Designing a nanobody against a bacterial phosphodiesterase

The target is a 3',5'-cyclic-nucleotide phosphodiesterase from Pseudomonadota.

Target sequence: MKRLFTAMASAALFAAAGSAMAQEEYNTVPAGDAQYRQCLTRVNNLYTGGDERSPIRGQNKAQAYCTCLWNETPEDFKGNLSKFADSERGKKLDRICTKYSAWD

Starting nanobody: QLQLVESGGGLVQPGGSLRLSCEASGSDAIILAMAWYRQAPGKQRELVAWITYGGKTKYADSVKGRFTISRDNAKNTVYLQMNSLRPEDTAIYYCAALTFDENVPTTHWGKGTPVTVSS

Here is the predicted structure of the unmutated complex.
């Protein structure tokens, strides 16, 4: 009886991991990316709570927010992603990425 | 519940072109990213092209310069323009969408559209 429940729990974990394929790609930022690192620095200087756990596995709130901005900010923008999110052009992305990170 | 419907696959000669479409419907969730994956017989499913809500793209090295992904956010539709097709592009092409609903990111998959490149 106990082994059958354990096996069913393991199957559920495999299904959840398989369904995260596109999420894992979204949450991958190239190592050493300057815009990502500059975003982390700025948001942690401006806001509190960035070290708190986010809904995104393996990322705190600052990391999830800046990962979202890195994915969503236009590729031709070369400045600080957090500054883009403060701009008129970036207001919608600021709201989306605030929600993504659950940063209140 | 989000549903993804692919179209545009088929049989084409080497050097030819196809345009795949995938329309998402049935949910008000924001679709953060849309992508095309492919799977050839006996191989693992692999990313072909990726586009975010904001328009950032990524391509597999094997398709760079030949394939173009684009997205119409108003229609929740992603496209893959496939030029200079080669026999090694033969696969089932799957649409994928990453949503974020109630703080839970979720990957949704289409049923796939077959592409065959042969003489």
């Amino acid at each position: 009886m106990k082994r059958l429940f354990t096996a069913m729990a393991s199957a559920a974990l495999f299904a959840a991991a398989g369904s995260a394929m596109a999420q894992e790609e979204y949450n991958t930022v190239p190592a050493g990316d300057a815009q990502y690192r500059q975003c982390l620095t700025r948001v942690n200087n401006l806001y509190t709570g960035g070290d708190e756990r986010s809904p995104i596995r393996g990322q705190n709130k600052a990391q999830a927010y800046c990962t979202c901005l890195w994915n969503e900010t236009p590729e031709d923008f070369k400045g600080n992603l957090s500054k883009f999110a403060d701009s008129e052009r970036g207001k919608k992305l600021d709201r989306i990425c605030t929600k993504y990170s659950a940063w209140d | 519940q989000l549903q993804l419907v692919e179209s545009g696959g088929g049989l084409v000669q080497p050097g030819g072109s196809l345009r795949l479409s995938c329309e998402a419907s049935g949910s008000d969730a924001i679709i953060l990213a849309m992508a095309w994956y492919r799977q050839a017989p006996g191989k693992q499913r692999e990313l072909v092209a990726w586009i975010t809500y904001g328009g950032k793209t990524k391509y597999a090295d094997s398709v760079k310069g030949r394939f173009t992904i684009s997205r119409d956010n108003a229609k929740n539709t992603v496209y893959l323009q496939m030029n200079s097709l080669r026999p090694e592009d033969t696969a089932i092409y799957y649409c994928a969408a990453l949503t974020f609903d109630e703080n839970v990111p979720t990957t949704h998959w289409g049923k796939g559209t077959p592409v065959t490149v042969s003489s």

All structures and mutation effects described here come from computation, not from laboratory measurement.

Trial 1 mutates the nanobody from T to K at position 52, K to M at 56 and F to W at 100. Predicted binding is greatly reduced. Originally, binder T52 hydrogen-bonds to target N71 and E72, binder K56 to the backbone of target W70, and binder F100 rests against target K99 and Y100. The variant cannot be placed reliably, leaving the cause open.

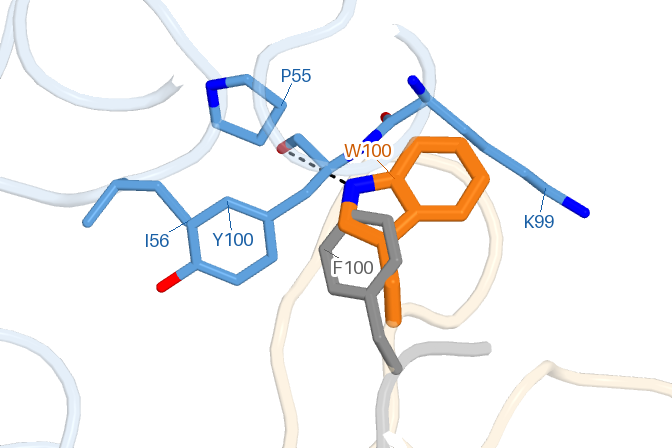
F to W at position 100, with the old side chain gray, the new one orange, and target P55, I56, K99 and Y100 blue. These views use one predicted model apiece and draw its polar contacts as dashes; the discussion ignores those that don't recur across predictions.

Trial 2, again from the starting design, changes T to Y at position 52 and N to R at 103. The modelled interaction gets weaker. Tyrosine lies against target Y26 and N71 but gives up threonine's hydrogen bonds, which the added packing may not repay. Position 103 remains peripheral.

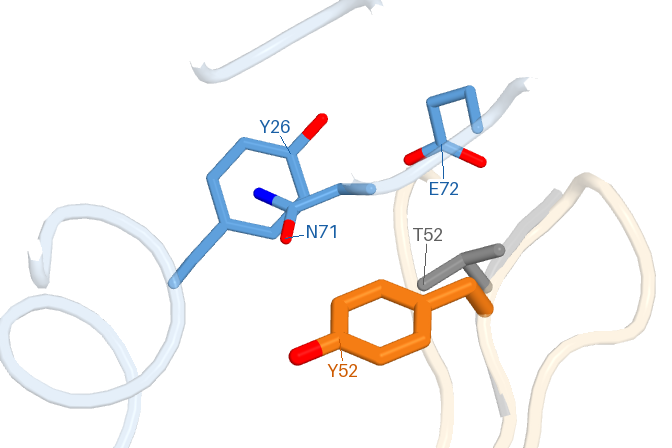
T to Y at position 52, beside target Y26, N71 and E72.

Trial 3 combines L to W at position 32, K to S at 56 and F to G at 100. By the model, this variant is far less likely to bind. No dependable pose emerges. Tryptophan might crowd target Y26 and Y100, where leucine sat, while serine and glycine remove side-chain surface that met the target.

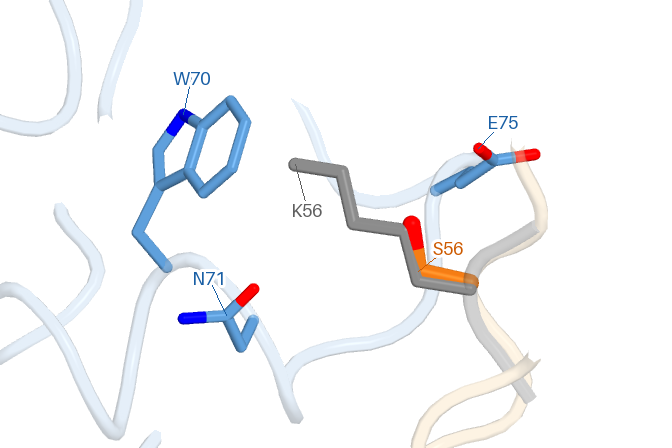
K to S at position 56, laid onto the earlier pose, with target W70, N71 and E75.

Trial 4 makes F to R at position 100 and T to L at 107, which is predicted to diminish binding. Arginine keeps the packing against target K99 and Y100 and adds hydrogen bonds to their backbone. Leucine still meets target A22 but loses threonine's bond to the target S19 backbone. That loss, or positive charge near target K99, may outweigh the gains.

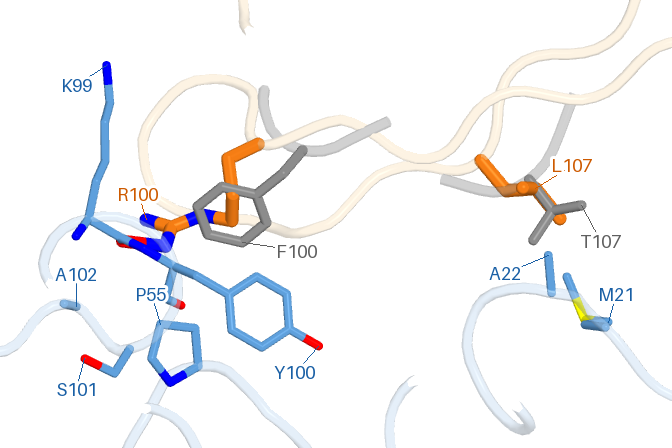
F to R at position 100 and T to L at 107, with target M21, A22, K99 and Y100.

Trial 5 changes F to L at position 100 and N to G at 103. Predicted binding is improved, and this becomes the running best. Leucine preserves the contacts with target K99 and Y100, glycine only grazes the target, and binder P105 now reaches target Y100. A smaller hydrophobe and a flexible glycine may let the CDR3 loop settle better, though their contributions cannot be separated.

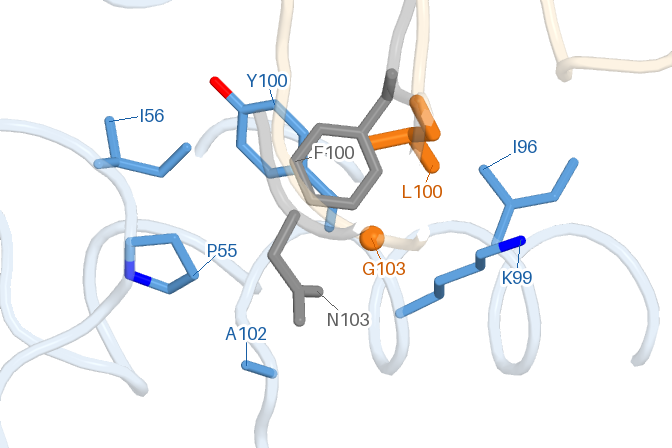
F to L at position 100 and N to G at 103, near target P55, K99 and Y100.

Trial 6 introduces I to L at position 30, A to H at 33 and P to A at 105. Predicted binding is reduced. Positions 30 and 33 keep their respective partners, target I96 and Y26. Alanine retains target Y100 but loses proline's contacts with target Q23 and I56, suggesting that the ring fills useful space.

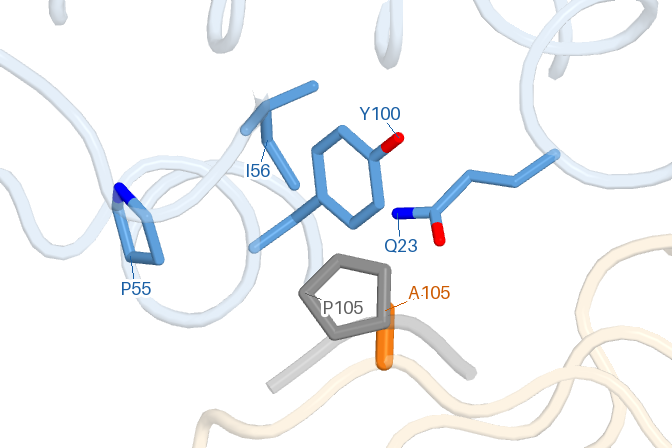
P to A at position 105, among target Q23, P55, I56 and Y100.

Trial 7 pairs T to K at position 52 with T to F at 57, and the modelled interaction weakens. Lysine hydrogen-bonds to target N71, but no longer to its backbone, and binder K56 loses its packing against target W70. Phenylalanine finds no lasting partner. The longer residue at 52 may unsettle this part of CDR2.

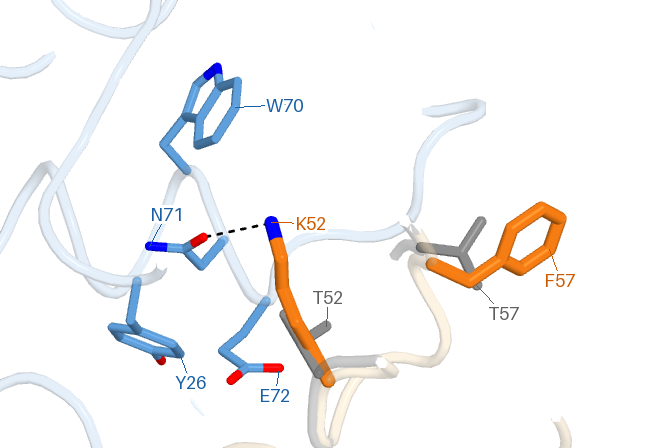
T to K at position 52 and T to F at 57, with target Y26, W70, N71 and E72.

Trial 8 changes L to W at position 98 and G to M at 103. The model rates this variant less likely to bind. Tryptophan keeps target Q23 and Y26 and also reaches target Y100, while methionine merely brushes target P55. These contacts do not explain the decline.

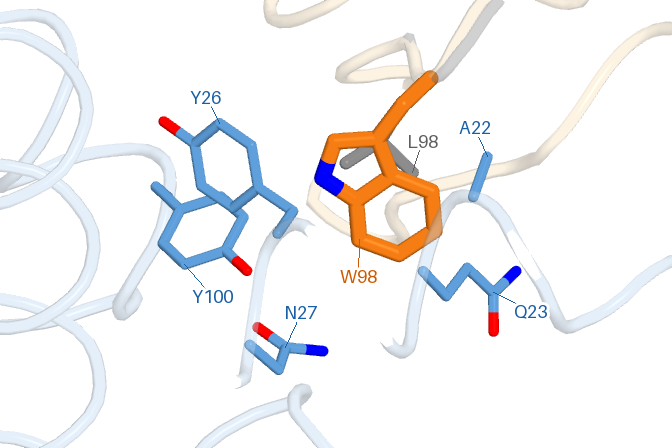
L to W at position 98, near target Q23, Y26 and Y100.

Trial 9 makes L to H at position 32 and K to L at 56. The modelled interaction gets much weaker. Histidine stays against target Y26 and Y100, adding a hydrogen bond to the former, whereas leucine cannot supply lysine's bond to the target W70 backbone. Plausibly the tyrosines prefer a nonpolar neighbor, or acidic target E75 a positive one.

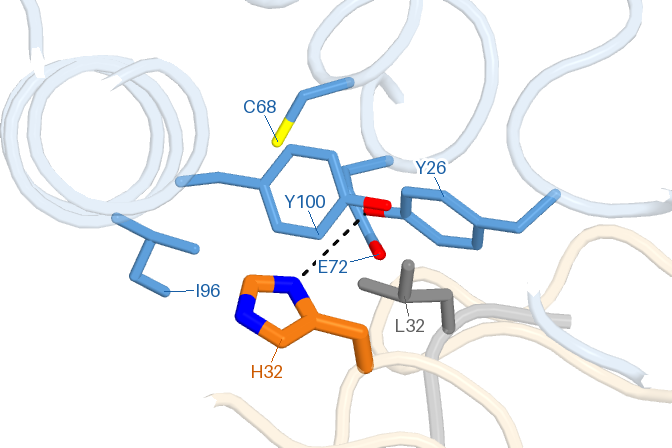
L to H at position 32, with target Y26, E72, I96 and Y100.

Trial 10 combines G to R at position 54 with L to W at 98. Predicted binding falls sharply. In the running best, the backbone of binder G54 hydrogen-bonds to target E72, but the variant has no trustworthy pose to compare. The same tryptophan allowed a pose in trial 8, so suspicion leans toward the arginine.

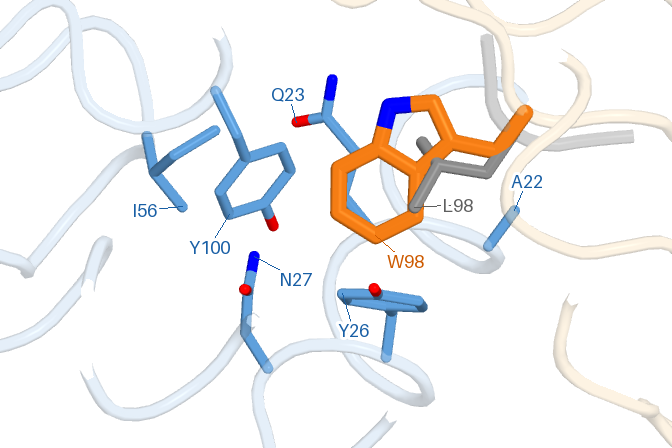
L to W at position 98, beside target Q23, Y26, I56 and Y100.

Trial 11 changes T to E at position 52 and T to A at 107, a pair predicted to diminish binding greatly. Glutamate loses the bond to the target N71 backbone and brings negative charge close to target E72, probably causing repulsion. Alanine also lacks the hydroxyl that bonded to the target S19 backbone.

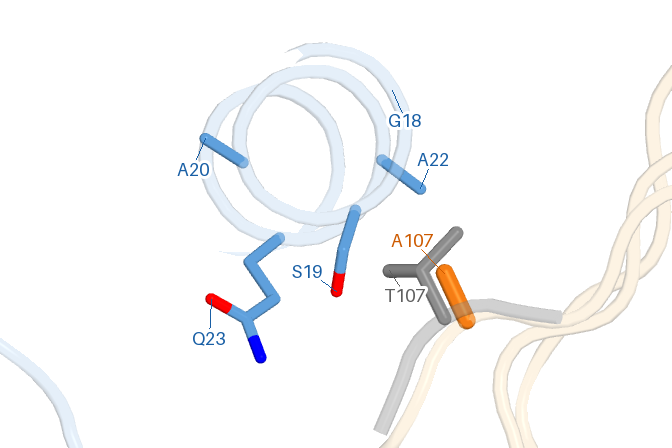
T to A at position 107, near target S19, A22 and Q23.

Trial 12 introduces L to F at position 100, P to T at 105 and T to V at 107. Predicted binding is essentially unchanged, so the running best stays. Threonine gains a backbone hydrogen bond to target Q23 but leaves target I56 and Y100. Valine trades the bond to target S19 for packing against target Q23. Gains and losses appear to cancel.

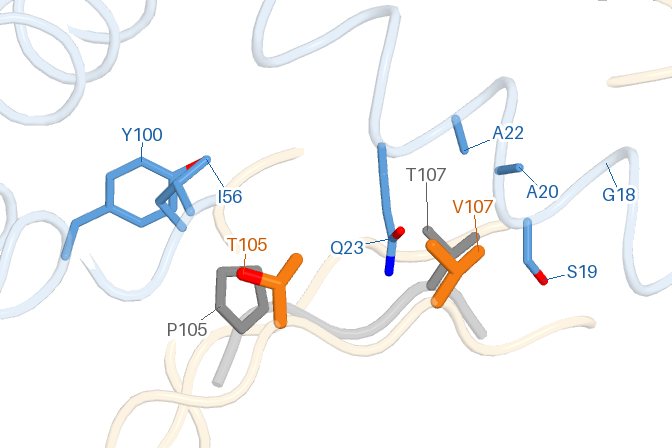
T to V at position 107 and P to T at 105, with target S19, A22, Q23, I56 and Y100.

Trial 13 makes A to L at position 33 and T to D at 107. The modelled interaction gets stronger, and both mutations are carried forward. Leucine keeps target Y26 and extends to target A22. Aspartate lies against target M21 and A22, hydrogen-bonding to the backbone of target Q23 in place of S19. Fuller packing could help, as could a carboxylate near the start of a helix, where backbone amides lack partners.

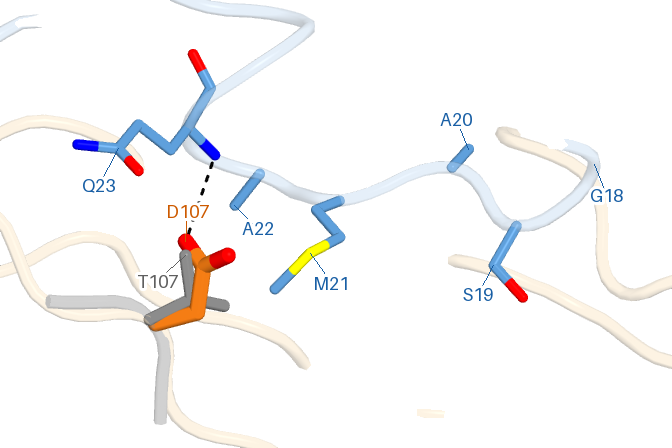
T to D at position 107, alongside target S19, M21, A22 and Q23.

Trial 14 pairs L to I at position 33 with T to K at 52. By the model, binding becomes far less likely. Isoleucine keeps leucine's partners. As in trial 7, lysine forfeits the target N71 backbone bond and binder K56 loses packing against target W70. Threonine's bond to target E72 also disappears. The repetition points toward position 52, although isoleucine may contribute.

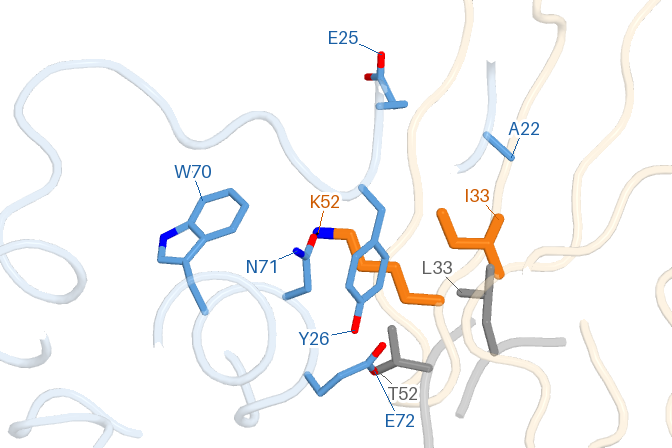
T to K at position 52 and L to I at 33, with target A22, Y26, N71 and E72.

Trial 15 changes G to L at position 54 and K to T at 56. Predicted binding is much reduced. Leucine reaches target K92 and L93, while threonine exchanges target W70, N71 and E75 for E72 and T73. Meanwhile binder I30, L32 and L33 each lose packing, suggesting that the new CDR2 contacts come at CDR1's expense.

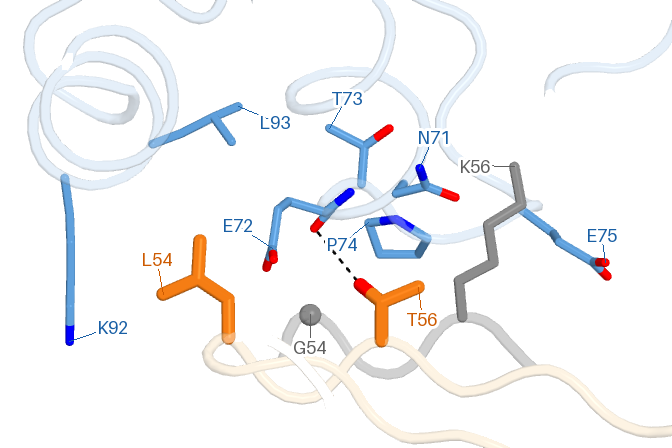
K to T at position 56 and G to L at 54, with target E72, T73, E75, K92 and L93.

Trial 16 combines D to N at position 28, I to M at 30 and T to I at 57. Together they are predicted to boost binding, and they join the running best. Methionine keeps the contact with target I96, and the other two have no persistent partner. Binder K56 swaps its bond to target W70 for a salt bridge with target E75, and binder T52 now meets target Y26, so the benefit may be indirect.

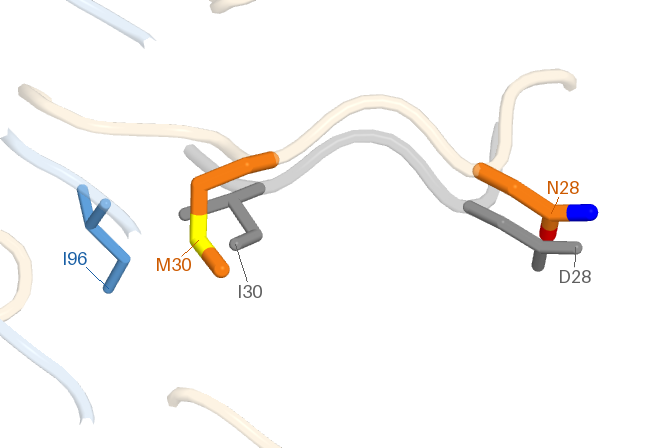
I to M at position 30 and D to N at 28, with target I96.

Trial 17 makes A to F at position 96 and P to I at 105. The modelled interaction weakens. Phenylalanine settles against target A22, but isoleucine loses target I56 and the backbone hydrogen bond to target Q23. Binder K58 also loses its salt bridge with target E25. The added bulk may shift the nanobody.

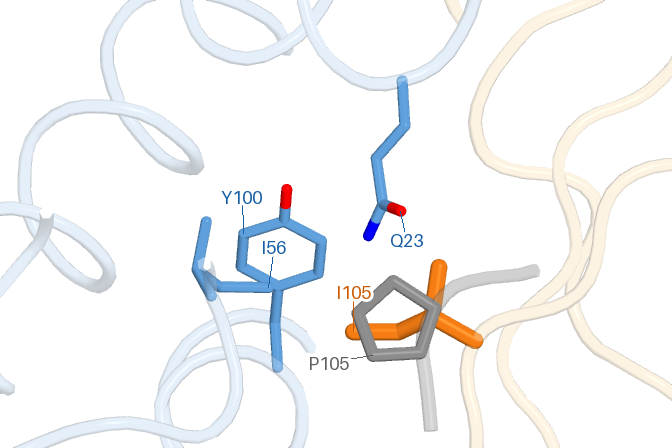
P to I at position 105, among target Q23, I56 and Y100.

The best design overall comes from trial 16 and, by the model, is far more likely to bind than the starting nanobody. It carries N28, M30, L33, I57, L100, G103 and D107.

Final sequence: QLQLVESGGGLVQPGGSLRLSCEASGSNAMILLMAWYRQAPGKQRELVAWITYGGKIKYADSVKGRFTISRDNAKNTVYLQMNSLRPEDTAIYYCAALTLDEGVPTDHWGKGTPVTVSS

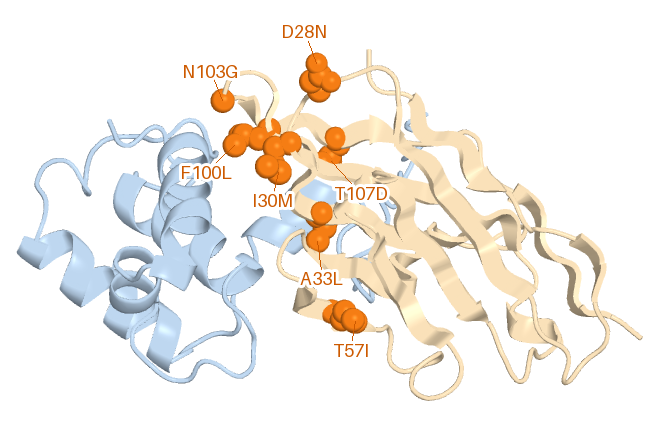
The final complex, with the target pale blue, the binder pale orange and side chains that differ from the start as orange spheres.

The predictions favor moderately sized nonpolar side chains around target Y26, I96 and Y100, supplied by binder M30, L32, L33, L98, L100 and P105. Polar contacts flank this patch. Binder T52 bonds to the target N71 backbone, the backbones of binder Y53 and G54 engage target E72, and binder D107 bonds to the backbone of target A22 and Q23. Binder K56 and K58 provide positive charge for target E75 and E25. Binder Y37, L47 and W50 also line the interface but go untested.

Because the mutations come in groups, preferences at single positions remain inferences. The predictions favor keeping a small hydroxyl residue at binder position 52, glycine at 54, lysine at 56 and probably proline at 105. They disfavor bulky or charged residues at 52, tryptophan at 32, 98 or 100, and new packing that displaces contacts elsewhere.